Scientist: The target is a GNAT family acetyltransferase from Enterococcus cecorum, or possibly one domain of it. The site is a stretch of strands with adjoining loops and a helix, faced by a two-helix minibinder of 68 residues.

The target sequence: MTVTEEELLAQGYRKYTGEKVDIYYNRNICEHVSNCVRGNPQVFEVGRKPWILSDNGEAQEVMRVVNTCTTGALKYVYKGENEMEFRLEENRFALLDGDKEIGEMTWSLGDSQIMIIDHTFVDPGYRGQGLAEQLVAHGVAFAREHHYQVIPLCPFAKKEFSQKSEYQDVLRK

The starting binder: MLKKILYQIKIYYRIAKKYYRRYKKAKKKKDPPYRREYYKQYIYYSRELYRRIKIYIYLIKLRRKRRQ

Modelled complex:
């Protein structure tokens, strides 16, 4: 989560509470693009009171639909536990939501001690949940276990290594 | 300096080639978002490679001037 509830309310967002996902809507920003209604009419139904019912959809689908809003009139706060799987494969971690692969972090080996992180990707509909950060964290743990020094070449990994002092023990200078 | 830049050129070339290969194969094994992402990675690493090649050429020219 990149913005607090307090900040959203101060900006004029109205809260619609759910069990796993709270949805925030700002009427003043909305340009009526209707991606939300088309994306999940059970969750977003014009004319219903309240017109947003977060629990009428699966949490991951609700968050994905909110992320399609081009104006930023819809935001969410996820309150559930992350049930994603981070599966180690040959030179990558696959990020899975059940049986659906929704992202990856990949590397190339330089020499026997160099791990070059070259790609970090999370499906746009799953962004805002800290998943890309967790992908890099799994990569760092893997590097520690196997005594690699990391070259974070992909832009996201570069940013994470520049911001997190706890990753410096594996950073290739 | 020349050894470090040359190493980087080799690495960026290899990674760009990897993503071009993945891009070409993506329609058989991955949905369209991964195909587009692999092309973006190919472009990104190709640009980084080009920058290193320019630096390398400049350094070679500079080294040759010092010998004269």
């Amino acid at each position: 989560m990149t913005v607090t509830e307090e900040e959203l309310l101060a900006q004029g967002y109205r809260k619609y509470t759910g069990e796993k996902v709270d949805i925030y809507y700002n009427r003043n920003i909305c340009e009526h693009v209707s991606n939300c209604v088309r994306g999940n009419p059970q969750v977003f139904e014009v004319g219903r009171k309240p017109w947003i019912l977060s629990d009428n959809g699966e949490a991951q689908e609700v968050m994905r639909v909110v992320n399609t809003c081009t104006t930023g009139a819809l935001k969410y706060v996820y309150k559930g536990e992350n049930e994603m799987e981070f599966r180690l494969e040959e030179n990558r971690f696959a990020l899975l939501d059940g049986d659906k692969e929704i992202g990856e972090m990949t590397w190339s080996l330089g020499d026997s001690q160099i791990m070059i992180i070259d790609h970090t990707f999370v499906d746009p509909g799953y962004r805002g949940q800290g998943l890309a950060e967790q992908l890099v964290a799994h990569g760092v743990a893997f590097a520690r276990e196997h005594h690699y020094q990391v070259i974070p070449l992909c832009p996201f990994a570069k940013k994470e290594f520049s911001q997190k002092s706890e990753y410096q023990d594996v950073l290739r200078k | 300096m020349l050894k470090k830049i040359l190493y980087q050129i080799k690495i960026y070339y290899r990674i760009a080639k990897k993503y071009y290969r993945r891009y070409k194969k993506a329609k058989k094994k991955k949905d369209p978002p991964y195909r587009r992402e692999y092309y973006k990675q190919y472009i990104y690493y190709s640009r980084e490679l080009y920058r290193r090649i320019k630096i390398y050429i400049y350094l070679i020219k500079l080294r040759r001037k010092r010998r004269q």

Colleague: Every structure and change in binding here is computed by a model, with nothing measured. Substitutions are always in the binder, and residues numbered above 68 belong to the target. Each trial builds on the reference, the best design so far.

Scientist: Binder Arg22, in the first helix, forms a salt bridge with target Glu104. Does R22K tend to improve or spoil predicted binding?

Colleague: It tends to spoil it badly, and the model cannot place the binder reliably. Lysine keeps the charge, so arginine's reach or its broader hydrogen-bonding group may matter.

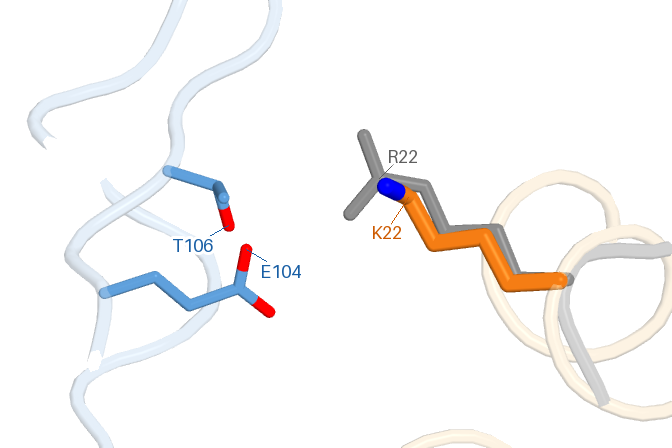
R22K overlaid on the reference pose, with the old side chain gray, the new one orange, and target Glu104 and Thr106 blue. Each close-up shows one of several predicted models, with close polar atoms joined by dashes; the discussion ignores those that don't recur across predictions.

Scientist: Tyr12 rests on target Leu153, and Arg14 hydrogen-bonds to the Leu109 backbone. Tyr45, in the second helix, bonds to the Asp118 backbone and lies against Asp118 and Leu153. Would Y12S, R14F and Y45M compromise the modelled hold?

Colleague: Yes, probably severely. No convincing arrangement emerges. Stripping both rings from Leu153 could be responsible, though the substitutions cannot be judged separately.

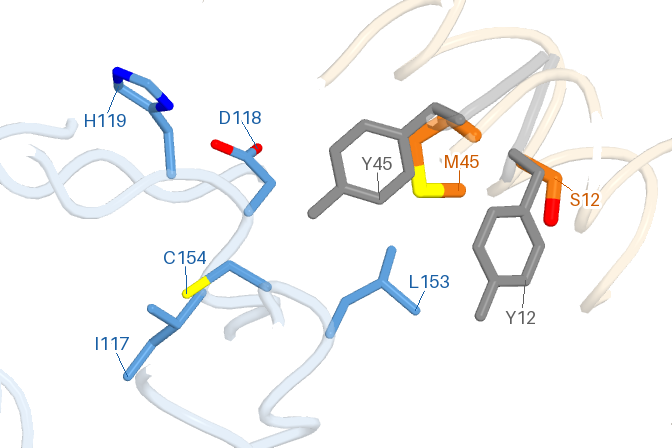
Y45M and Y12S beside target Asp118, Leu153 and Cys154.

Scientist: Tyr19, in the first helix, hydrogen-bonds to target Thr106 and Asp118 and leans on Asp118 and His119. Can Y19M out-bind the reference?

Colleague: Yes, it is predicted to, and it becomes the reference. Met19 lies against Asp118 without those hydrogen bonds, while binder Arg22 gains packing and a hydrogen bond with Thr106. The slimmer, flexible side chain may give arginine room.

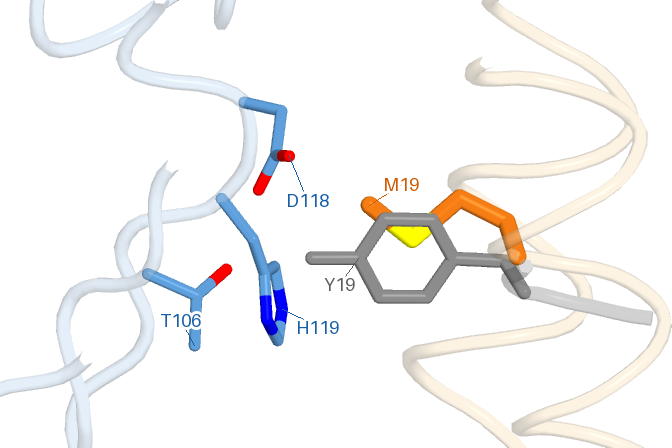
Y19M with target Thr106, Asp118 and His119.

Scientist: Lys18 makes a salt bridge with target Asp118 and hydrogen-bonds to Ser108 and the Trp107 backbone. Met19 touches Asp118, while Tyr38 bonds to Glu104 and rests on His119. Do K18L, M19Y and Y38Q leave binding unchanged?

Colleague: No, computed binding drops sharply, with no dependable pose. The trial undoes the methionine gain, and leucine cannot replace lysine's polar contacts, so several losses may add up.

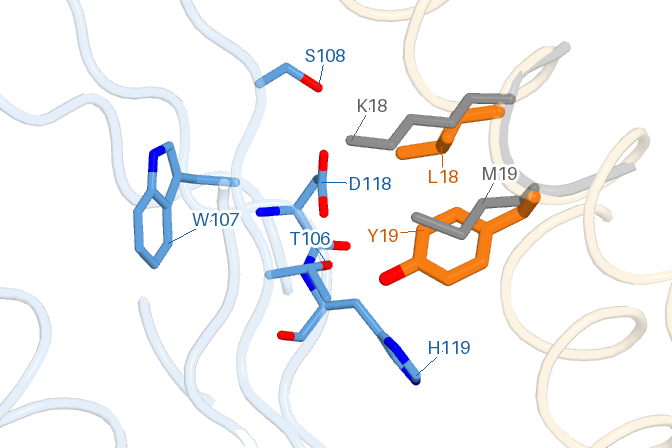
K18L and M19Y overlaid on the reference pose, near target Trp107, Ser108 and Asp118.

Scientist: Lys4, early in the first helix, has no lasting target contact. Does K4M cost us anything?

Colleague: No cost; predicted binding holds about level, and the reference stays. Methionine finds no steady partner either, probably because it lies outside the interface.

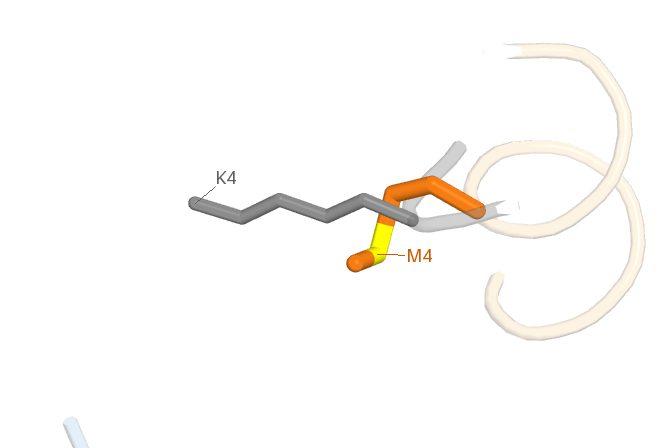
K4M, with no target residue near enough to draw.

Scientist: Along the first helix, Ile11 meets target Ile116, Arg14 bonds to the Leu109 backbone, and Ile15 meets Asp118. Do I11F, R14I and I15N together improve or spoil binding?

Colleague: They are predicted to spoil it greatly, leaving the binder's placement uncertain. Crowding at 11, a lost hydrogen bond at 14 and polarity at 15 are all possible causes.

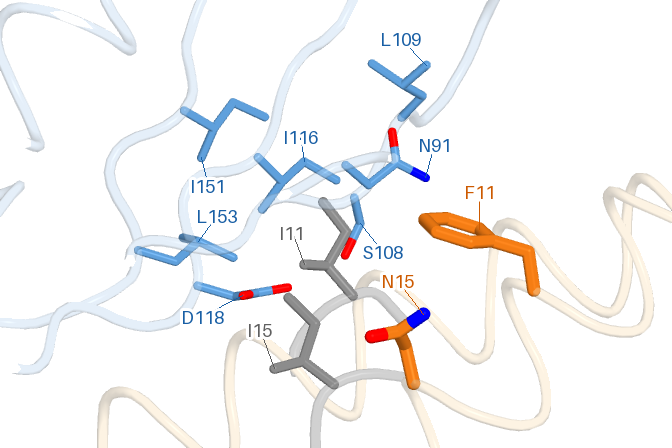
I15N and I11F near target Ile116, Asp118 and Leu153.

Scientist: Tyr7, in the first helix, only grazes target Ile114 and Ile151. Would Y7I compromise the hold?

Colleague: Unlikely; the modelled hold stays about the same, so we keep the reference. Ile7 makes no persistent contact, suggesting that the ring contributes little here.

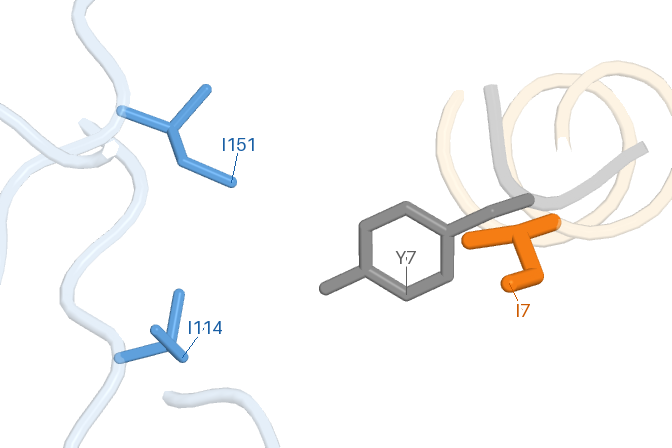
Y7I beside target Ile114 and Ile151.

Scientist: I11V shortens the side chain resting on target Ile116. Can that variant out-bind the reference?

Colleague: No, it ties in the prediction and is not kept. Valine still reaches Ile116, so a smaller branched hydrophobic residue seems sufficient.

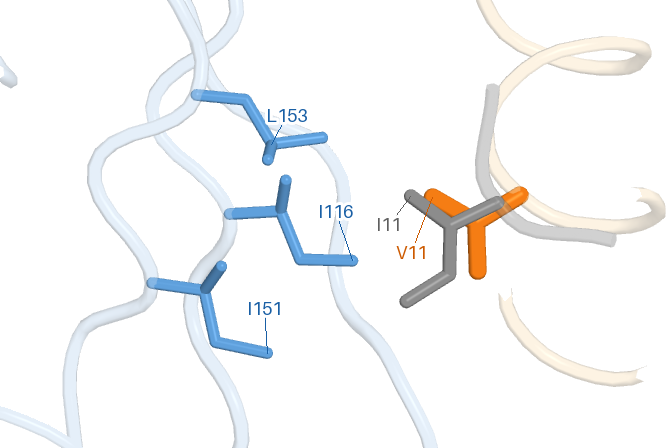
I11V with target Ile116, Ile151 and Leu153.

Scientist: Ile15 sits against target Asp118. Does I15D leave binding unchanged?

Colleague: No, predicted binding falls steeply, and no trustworthy complex forms. A carboxylate beside Asp118 would probably repel it and be costly to bury.

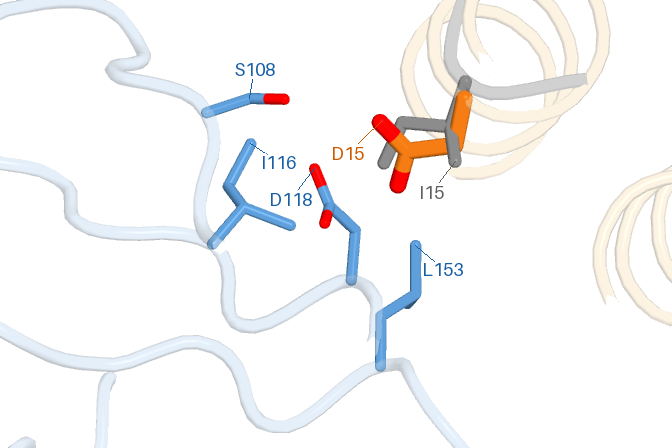
I15D overlaid on the reference pose, near target Ser108, Ile116, Asp118 and Leu153.

Scientist: In the second helix, Tyr34 hydrogen-bonds to target Glu101 and the Gly103 backbone, and lies against Glu101, Glu104 and Phe121. Glu37 touches His119 and Phe121, while Tyr50 has no steady partner. Do Y34W, E37A and Y50K cost us anything?

Colleague: No, they gain predicted binding and all enter the reference. Trp34 spreads over Glu101 through Glu104 and Phe121, Ala37 keeps the Phe121 contact, and Lys50 stays unengaged. Binder Pro33 now meets Pro124, Met19 reaches His119, and Arg22 trades Thr106 for a Glu104 salt bridge, though Lys18 loses its Ser108 bond. Broader packing or less negative charge near an acidic surface might help, but this trial isolates neither.

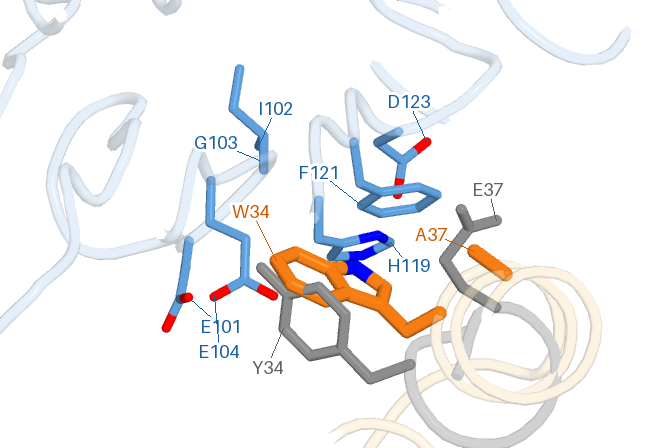
Y34W and E37A with target Glu101 through Glu104, His119 and Phe121.

Scientist: Met19 now touches target Asp118 and His119, and Ala37 touches Phe121. Tyr44, in the second helix, rests on Pro155 and hydrogen-bonds to Lys158 and the Leu153 backbone. Do M19Y, A37V and Y44V tend to improve or spoil binding?

Colleague: They spoil it heavily in the model, which finds no reliable pose. Tyrosine already looks less suitable at 19, and valine's branching may strain the second helix or fit poorly.

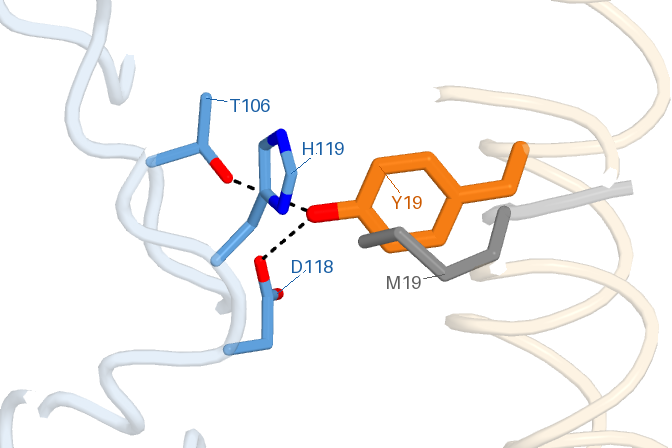
M19Y beside target Thr106, Asp118 and His119.

Scientist: Tyr7 brushes target Gly110, Asp111 and Ile114, Arg14 bonds to the Leu109 backbone, and Tyr44 has the contacts just described. Would Y7I, R14M and Y44F compromise the hold?

Colleague: Unlikely; the predicted hold is similar, and the reference stands. Ile7 has no steady contact, Met14 skims Ser108, and Phe44 still covers Pro155. The lost hydrogen bonds appear dispensable.

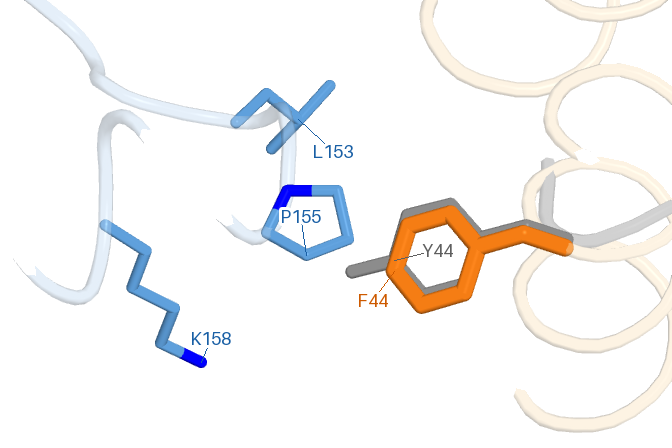
Y44F with target Leu153, Pro155 and Lys158.

Scientist: Trp34 covers target Glu101 through Glu104 and Phe121. Can the reversal, W34Y, out-bind the reference?

Colleague: No, the computed result is a tie, so tryptophan stays. Tyrosine recovers its bonds to Glu101 and the Gly103 backbone, while the binder loses Arg22's salt bridge and Pro33's contact with Pro124. Either ring seems to serve, so tryptophan alone probably does not explain the earlier gain.

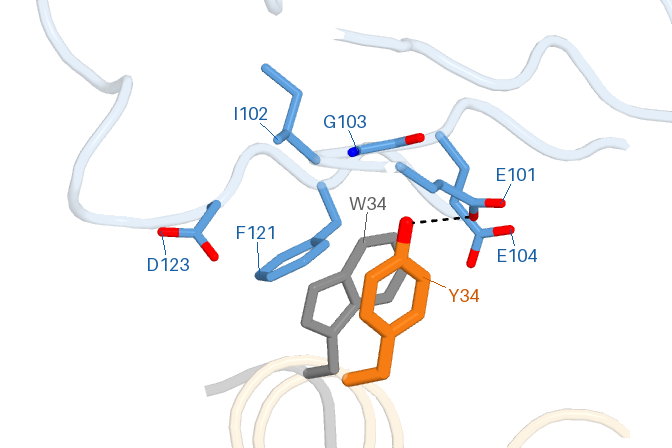
W34Y against target Glu101 through Glu104 and Phe121.

Scientist: Tyr12 touches target Leu153, and Lys30, in the binder's loop, forms a salt bridge with Glu101. Tyr45 lies against Asp118 and Leu153 and bonds to the Asp118 and Cys154 backbones. Do Y12H, K30I and Y45E leave binding unchanged?

Colleague: No, expected binding goes far down, and the binder has no credible placement. Putting an acid near Asp118 is a plausible cause, but so are the lost salt bridge and altered packing at Leu153.

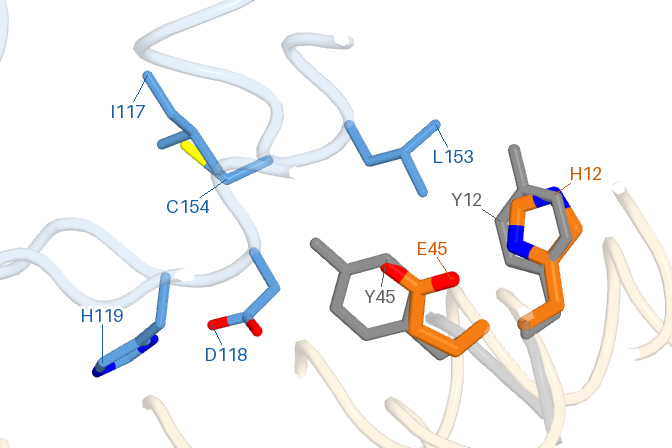
Y45E and Y12H near target Asp118, Leu153 and Cys154.

Scientist: In the second helix, Ala37 meets target Phe121, Gln41 touches and hydrogen-bonds to His119, and Leu59 has no regular contact. Do A37S, Q41S and L59A cost us any binding?

Colleague: No, predicted binding improves, and this becomes the reference. Ser37 keeps Phe121 and takes over the hydrogen bonding to His119, which Ser41 only brushes. Ala59 remains unengaged, and binder Lys18 adds packing against Asp118. The small serines may let the helix settle better, though no single substitution can take the credit.

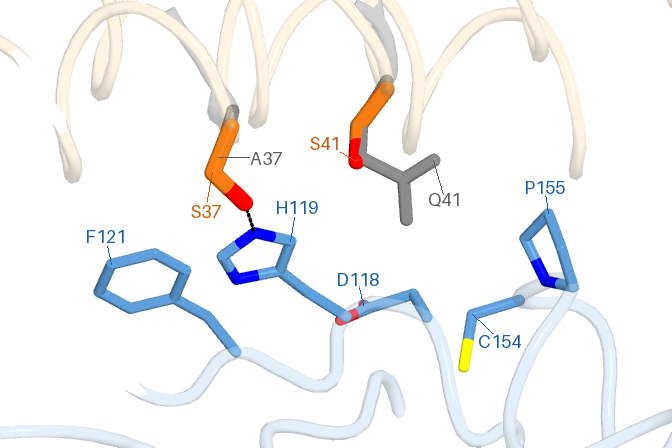
Q41S and A37S with target Asp118, His119 and Phe121.

Scientist: Lys4 still lacks a partner, Tyr7 now touches target Asp111 and bonds to its backbone, and Trp34 covers the same patch. Do K4M, Y7I and W34Y improve or spoil binding?

Colleague: They seem to do neither in the prediction, and are not carried forward. Met4 and Ile7 make no lasting contacts, while Tyr34 bonds to Glu101 and the Gly103 backbone. Small shifts may cancel out: binder Ile15 gains Leu153, for instance, as Ile11 loses Ile116.

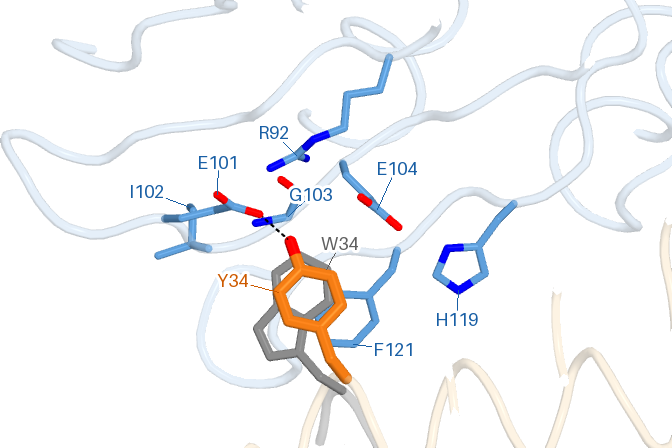
W34Y near target Glu101, Gly103, Glu104 and Phe121.

Scientist: Tyr44 rests on target Pro155 and hydrogen-bonds to Lys158. Would Y44F alone compromise the hold?

Colleague: Unlikely; the modelled hold is much the same, and tyrosine stays. Phenylalanine loses the bond but keeps Pro155, suggesting that the hydroxyl adds little.

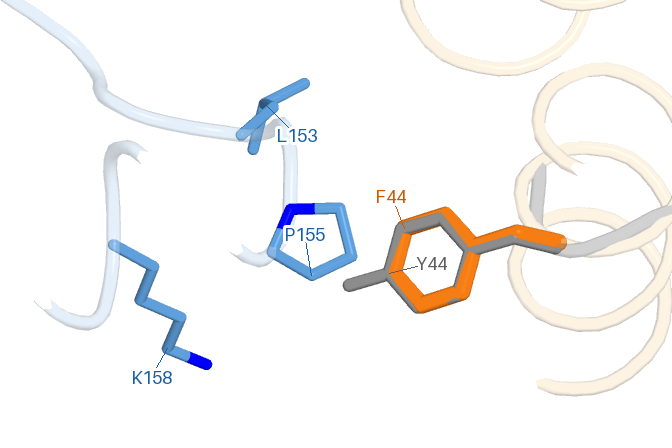
Y44F beside target Leu153, Pro155 and Lys158.

Scientist: Which design comes out best overall?

Colleague: The one carrying Y19M, Y34W, E37S, Q41S, Y50K and L59A relative to the start. It is predicted to bind far better than the starting binder, with a confidently modelled interface.

Its sequence: MLKKILYQIKIYYRIAKKMYRRYKKAKKKKDPPWRRSYYKSYIYYSRELKRRIKIYIYAIKLRRKRRQ

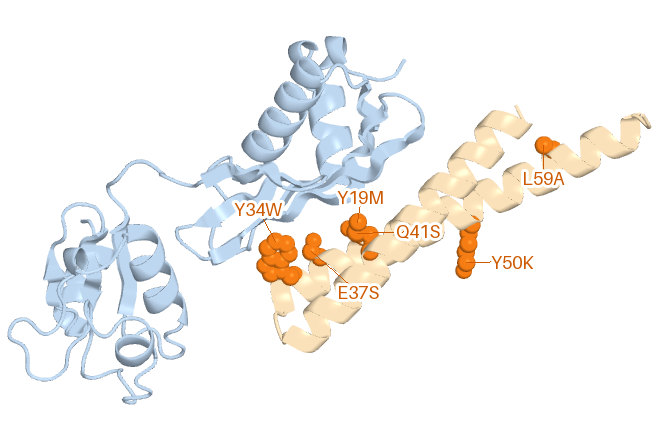
The final complex, with the target pale blue, the binder pale orange, and side chains that differ from the start as orange spheres.

Scientist: So what does this target want from a binder?

Colleague: The predictions favor surrounding target Asp118 with hydrophobic Ile15, flexible Met19, positive Lys18 and aromatic Tyr45, which also joins Tyr12 against target Leu153. They favor arginine at 22, which shares target Glu104 with binder Tyr38. The evidence at 15, 19 and 22 comes from single substitutions; the rest depends on contacts and combined changes.

On the second helix, the model accepts tryptophan or tyrosine at 34 and tyrosine or phenylalanine at 44. It favors the combination that puts serines at 37 and 41 near target His119. Position 11 tolerates valine, and positions 4 and 7 seem to matter little.

The predictions argue against an acid at 15, lysine at 22 and a return to tyrosine at 19. They also disfavor combinations that remove the charge at 18 or both tyrosines at 12 and 45.